The surface that the binder covers is formed by one helix of the target, together with the strands and loops beside it, and mixes nonpolar patches with charged side chains. The target is a bacterial polymerase nucleotidyl transferase domain-containing protein, and the binder is a helical miniprotein of 80 residues. All structures and effects described here come from computational prediction, and real binding may differ.

Target sequence: MDWLTSEEIKAIGDFKKGVSHGLGENLKRLRLFGSKARGDYERESDLDVLVLVSERSYKIDRQITDVSADVMCEYLVRVSPFILTEEQYNMLKSLERRIIRDIEEEGVDL

Starting binder sequence: SPERLERLRALIRRRIARFARVSPRLEPILERAFASVSSEEQARKFFSFILFVKQEAQFEPPGAVIREAEREFAELLEEQ

Co-folded model of the target and the binder:
Amino acid sequence: MDWLTSEEIKAIGDFKKGVSHGLGENLKRLRLFGSKARGDYERESDLDVLVLVSERSYKIDRQITDVSADVMCEYLVRVSPFILTEEQYNMLKSLERRIIRDIEEEGVDL
Amino acid sequence: SPERLERLRALIRRRIARFARVSPRLEPILERAFASVSSEEQARKFFSFILFVKQEAQFEPPGAVIREAEREFAELLEEQ
Repeated sequence: MDWLTSEEIKAIGDFKKGVSHGLGENLKRLRLFGSKARGDYERESDLDVLVLVSERSYKIDRQITDVSADVMCEYLVRVSPFILTEEQYNMLKSLERRIIRDIEEEGVDL
Repeated sequence: SPERLERLRALIRRRIARFARVSPRLEPILERAFASVSSEEQARKFFSFILFVKQEAQFEPPGAVIREAEREFAELLEEQ
């Protein structure tokens, strides 16, 4: 993705490493979506990332958001996770929600 | 550094209003806690929590999220 800044690329890399380490086999997919995936972003747009997991809990959600906050502090880049289980993803897809279409049509796997 | 803290605070400030819309009861808690954020570690904890609230408010009762916010930010809220 040629339009991302050096700091955004680093933030994505460290976010991926952090959630992969913390979640292990629970992590099923990471996918950048939204304006930064399309290349039609505004300067202050977040990096929107689907975090697809096999199970969620309070603890799992906090682990993911802690990694987002760590990369913000390191790189001054906001990573905004959108956390779903496979079951939640499939339900939103069956309801034809716009967010799922955006993820599938315009997203980039990390 | 004070300069880096101000940049972190600016990044966070722009997201508070967006997240506060999910629960009117949560907004005063977030605003009070943010006013006391005075270190990078506090900024990190605050941002992690507002991202968490965004996720949980989609699927969890507001009361549970409010109680966790009060517990999470107890120290910041006490400094006022």

Helix 1 of the binder lies against target M72, C73, L76 and R78, while helix 3 crosses target T65 and D66 and reaches the strand holding P81 and I83. Each mutant is compared with the parent sequence, the best design so far, and swaps always refer to the binder.

The first mutant combines L11Y, R14Y, F49E and Q55M. In the parent, L11 rests on target M72, L76 and R78, R14 pairs with target E44, F49 grazes target R62, and Q55 hydrogen bonds to the target backbone at P81 and I83. Predicted affinity falls. E49 gains a salt bridge to target R62, but Y14 reduces the E44 pairing to a hydrogen bond and M55 makes only packing contacts. Binder L8 and I12 also leave target M72, perhaps displaced by the bulkier Y11.

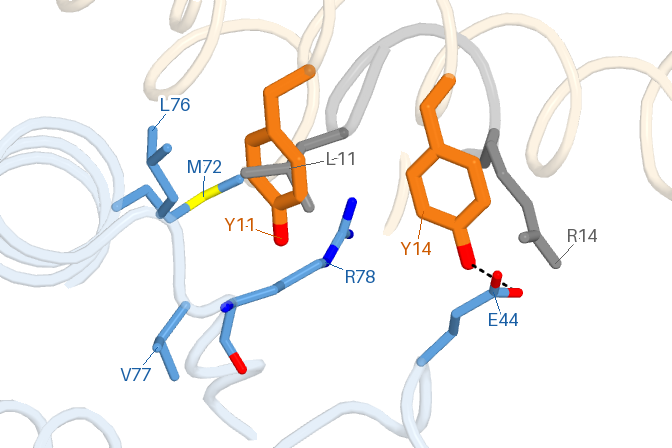
L11Y and R14Y near target E44, M72, L76 and R78, with old side chains in gray, new ones in orange and target residues in blue. The close-ups each come from a single predicted structure, whose polar contacts are dashed; the description keeps to bonds found in a majority of the models.

R18K, A43K, Q55V and F59V come next. R18 and A43 only brush target D46 and M72, respectively, while Q55 bonds to the target strand and F59 leans on target Q88. Here predicted affinity decreases sharply. Although K18 forms a salt bridge with target D46, K43 finds no partner, V55 gives up the strand hydrogen bonds and V59 hardly reaches the target. Shortening two neighboring side chains may leave this end of helix 3 poorly supported.

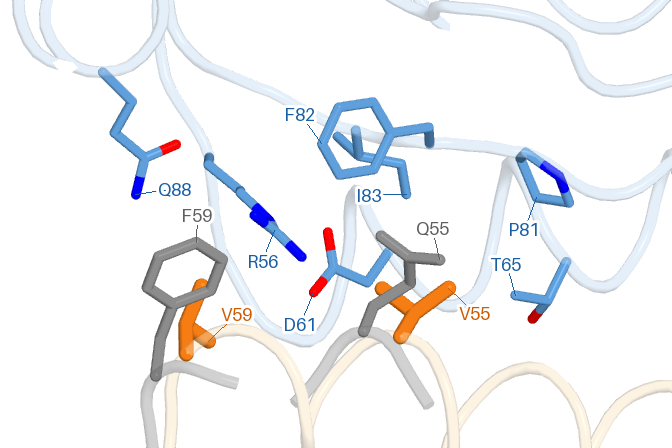
Q55V and F59V beside target R56, D61, I83 and Q88.

R44I and E68D alter an arginine that forms salt bridges with target D66 and D70 and a helix 4 glutamate that hydrogen bonds to target Y58. The result is a large fall in predicted affinity. I44 still packs against target A69 and C73 but offers the aspartates no charge, and the shorter D68 loses contact. The missing salt bridges are a plausible cause, though the two swaps cannot be separated.

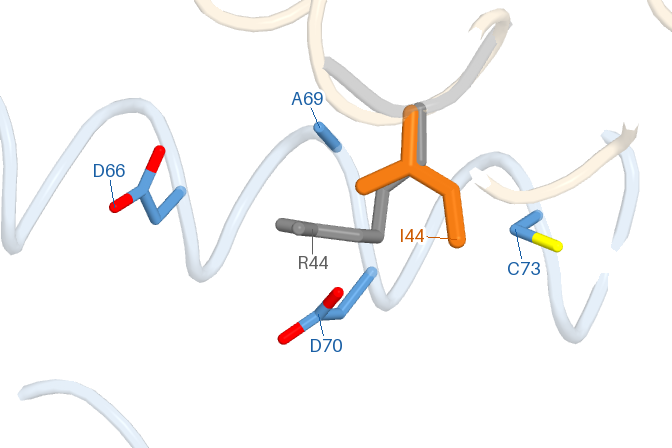
R44I with target D66, A69, D70 and C73.

Another mutant pairs L8F, at a leucine lying on target M72, C73 and L76, with R14Q, at the partner of target E44. Predicted affinity decreases. F8 touches the same residues as the leucine, Q14 keeps only a hydrogen bond to E44, and binder R4 loses its bond to the backbone of target E74. The larger ring thus finds no new partner, while a charge pair is lost.

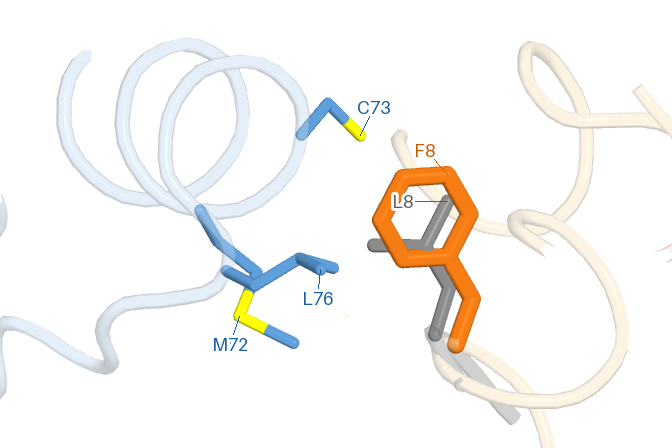
L8F against target M72, C73 and L76.

F47G and F59V remove two aromatic rings, the first lying across target A69, M72 and R78 and the second against target Q88. With both gone, predicted affinity falls. G47 and V59 barely meet the target, so lost packing is a likely reason. Glycine also tends to destabilize a helix.

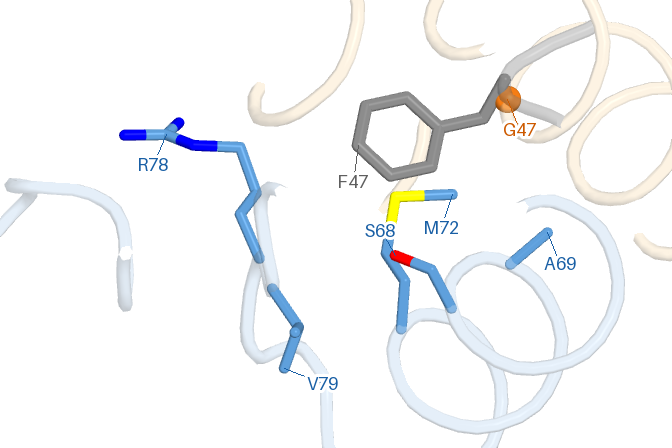
F47G facing target A69, M72 and R78.

R14N and S48Y change the partner of target E44 and a serine that hydrogen bonds to both the side chains and the backbone of target T65 and D66. Predicted affinity falls steeply. N14 makes only glancing contact, and Y48 lies on target R62 and T65 without any of the serine's bonds. Binder L11 and I12 also come off target M72, which suggests that tyrosine is too large for so close an approach between helices.

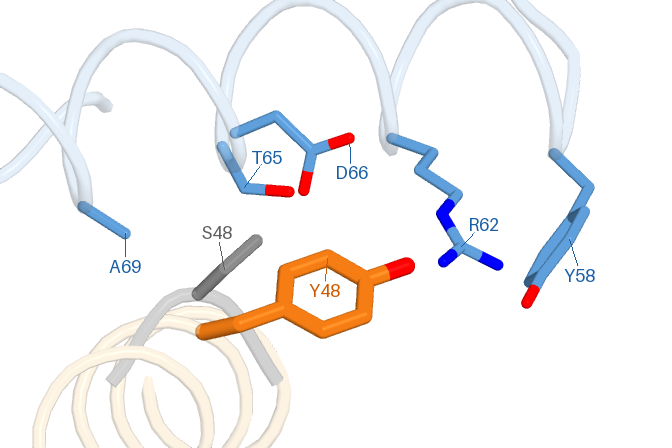
S48Y near target R62, T65 and D66.

In the mutant carrying L51A and F59L, the original leucine spans target T65 and P81, and the phenylalanine touches target Q88. A decrease in predicted affinity follows. A51 reaches only T65, and L59 has no lasting contact. Alanine is probably too short to fill the space between the target's helix and strand.

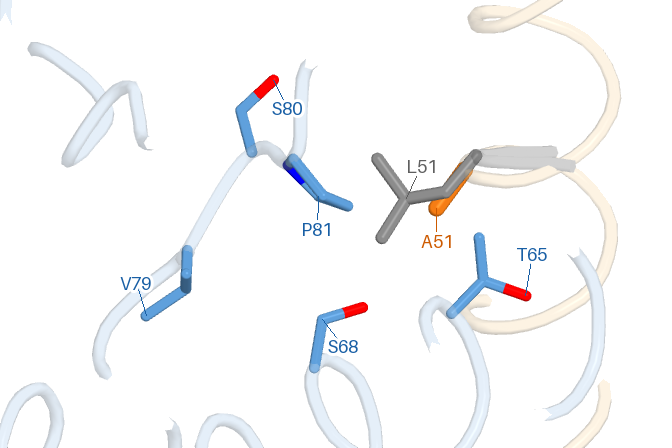
L51A between target T65 and P81.

L11F and F52K act on different helices, with L11 covering target M72, L76 and R78 and F52 covering target Y58, D61 and R62. Predicted affinity decreases greatly. F11 shifts from M72 toward target V77, and binder I12 loses M72 as well. K52 abandons the ring's packing and brings a positive charge close to target R62, a likely source of repulsion.

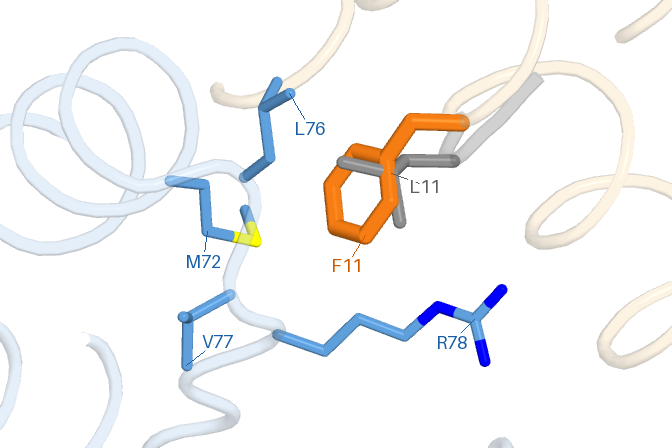
L11F among target M72, L76, V77 and R78.

The swaps L8M, R15N, Q55M and E68Y are made together. L8 sits on the patch around target L76, R15 forms a salt bridge with target D46, Q55 bonds to the target strand, and E68 to target Y58. For this combination, predicted affinity falls. N15 hydrogen bonds to target R78 and M55 packs on target F82 and I83, but M8 loses L76 and Y68 loses Y58. The new contacts apparently fail to repay these losses and that of the D46 salt bridge.

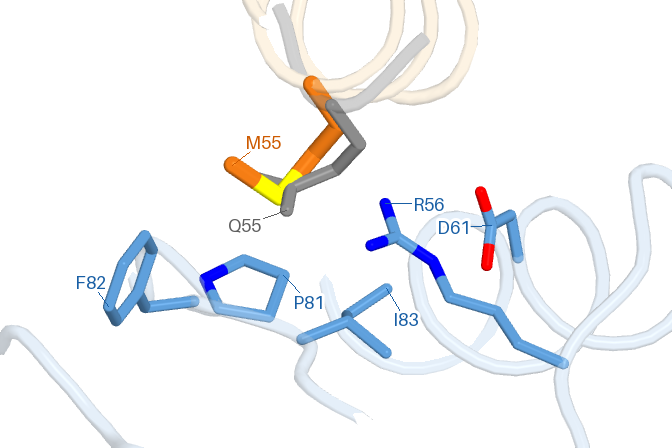
Q55M beside target P81, F82 and I83.

R7M replaces an arginine lying on target L76, and the accompanying S48N replaces the serine bonded to target T65 and D66. Predicted affinity decreases by a wide margin. M7 keeps the L76 contact, and N48 still hydrogen bonds to both target side chains, but the bonds involving backbone atoms disappear. Even a modestly larger polar residue may hold the two helices too far apart.

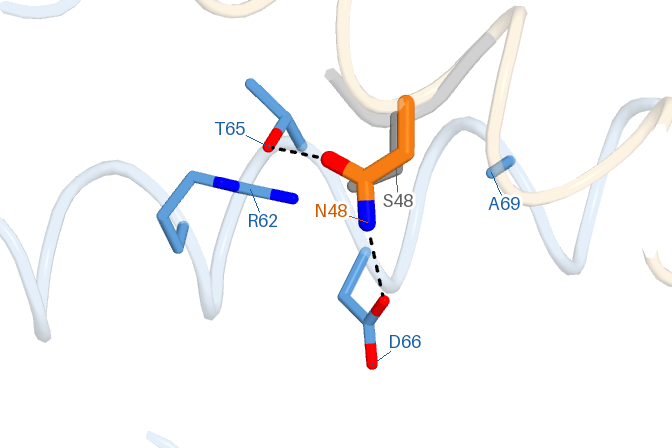
S48N next to target T65, D66 and A69.

L8F returns with F47L, at two positions that both touch target M72. A steep fall in predicted affinity results. F8 and binder I12 lose M72, while L47 keeps target A69 and M72 but no longer reaches target R78. Poorer coverage of the methionine may be responsible, though neither swap is tested alone.

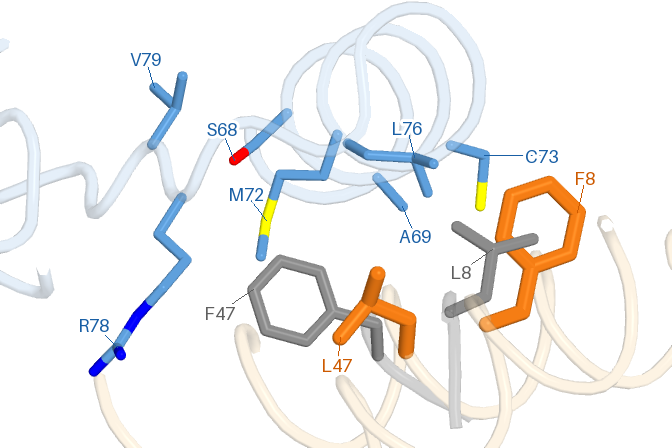
F47L and L8F around target A69, M72, C73 and L76.

F47Y and Q55F alter the ring over target A69, M72 and R78 and the glutamine bonded to the target strand. Predicted affinity is essentially unchanged. Y47 preserves the ring's contacts, and F55 packs against target T65, P81 and I83. Broad packing may be able to stand in for the glutamine's hydrogen bonds, but with no gain the parent sequence is retained.

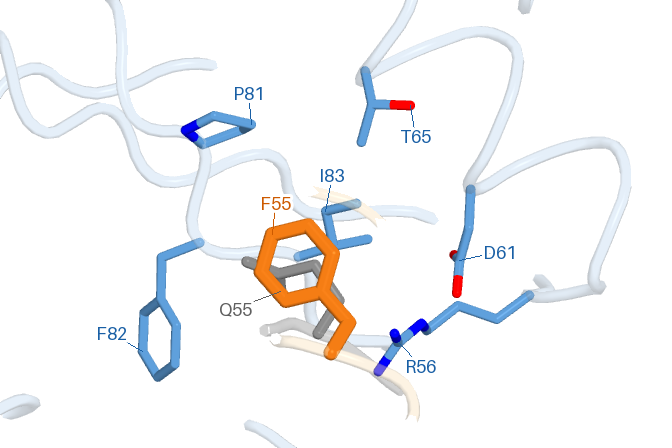
Q55F against target T65, P81 and I83.

L8S and F47I revisit the leucine and phenylalanine on either side of target M72. Predicted affinity falls a long way. S8 only skims target C73, I47 keeps target A69 and M72 without R78, and binder I12 again leaves M72. A small polar side chain at position 8 probably leaves the nonpolar patch uncovered.

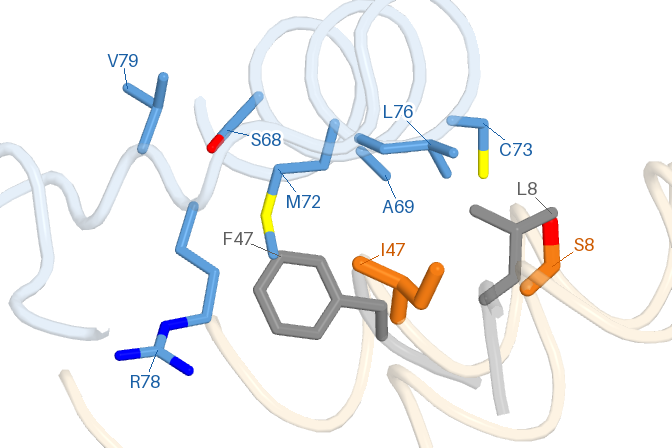
F47I and L8S near target A69, M72, C73 and L76.

A further mutant carries A33I, Q58M, R71E and E72F. A33 and R71 have no stable contact with the target, Q58 grazes target F82, and E72 forms a salt bridge with target R62. Predicted affinity rises, and this mutant becomes the parent sequence, with all four swaps kept. M58 now packs on F82, a suitable partner for a flexible nonpolar chain, and binder S48 picks up a hydrogen bond to R62. I33, E71 and F72 stay off the target, so the contacts do not reveal what they contribute.

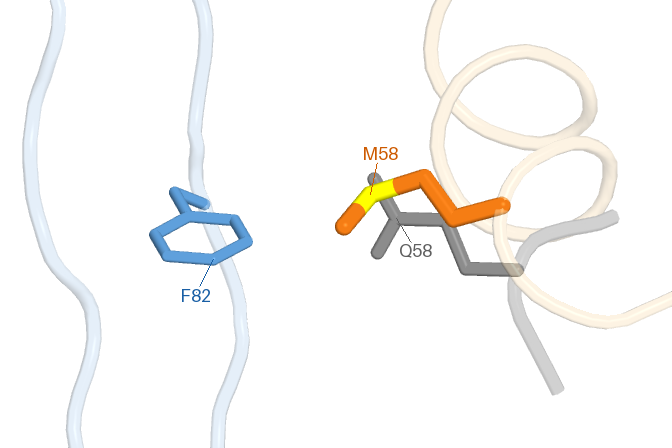
Q58M beside target F82.

On this new parent, R7L and K45F change residues that lie on target L76 and just reach target R62, respectively. Predicted affinity decreases. Both replacements keep much the same contacts, so the cause is unclear, although binder E56 does move back toward the like-charged target D61.

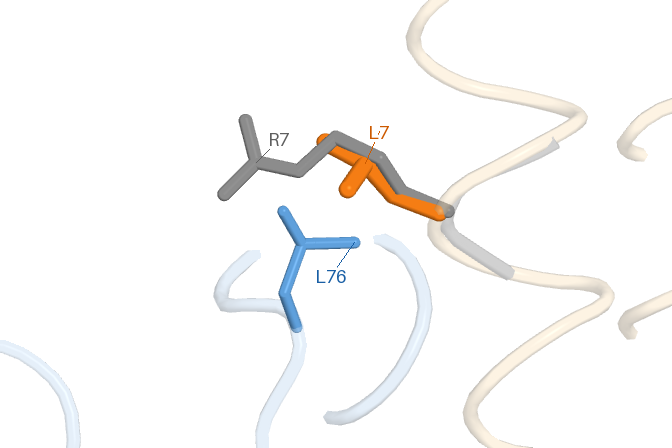
R7L against target L76.

F47D and F59E introduce two acidic residues. F47 covers target A69, M72 and R78, whereas F59 has no persistent contact in the current parent. Predicted affinity increases, and both swaps are kept. E59 forms a salt bridge with target R56 and a hydrogen bond to target Q88, while D47 still touches A69 and M72. Binder R18 also pairs with target D46, and binder R15 bonds to target S80. These polar contacts may account for the gain, and whether D47 helps or is merely tolerated remains open.

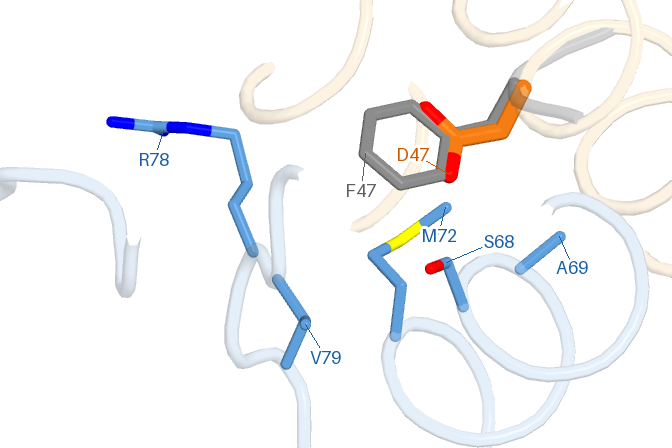
F47D near target A69, M72 and R78.

This mutant is the best design overall. It carries A33I, F47D, Q58M, F59E, R71E and E72F, its modelled interface is a confident one, and its predicted affinity is far above that of the starting binder.

Final binder sequence: SPERLERLRALIRRRIARFARVSPRLEPILERIFASVSSEEQARKFDSFILFVKQEAMEEPPGAVIREAEEFFAELLEEQ

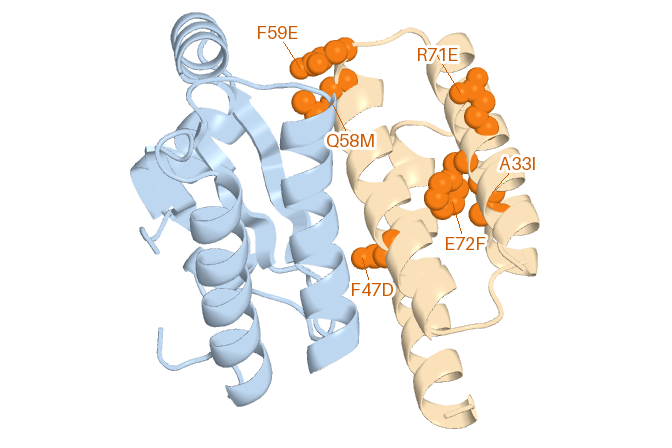
The final complex, with the target in pale blue, the binder in pale orange and side chains that differ from the start as orange spheres.

Since every mutant combines swaps, preferences at single positions are inferences. On helix 1, the predictions favor aliphatic side chains, as in binder L8, L11 and I12, over the target patch of M72, C73 and L76. On helix 3 they favor a small serine at 48 against target T65 and D66, leucine at 51 reaching target P81, and phenylalanine at 52 over target Y58, D61 and R62. The target strand is served by glutamine, or possibly phenylalanine, at binder position 55 and by methionine at 58. Position 47 follows no simple rule, as phenylalanine, tyrosine and aspartate all appear in designs that hold or raise predicted affinity.

Around this core, the predictions favor complementary charges: binder R15 and R18 facing target D46 and D48, binder R44 facing target D70, and binder E59 facing target R56. They disfavor enlarging binder position 48, placing aromatic rings at 8 or 11, cutting 8 or 51 down to a small residue, removing the charge at 44, and setting a positive charge at 52 beside target R62.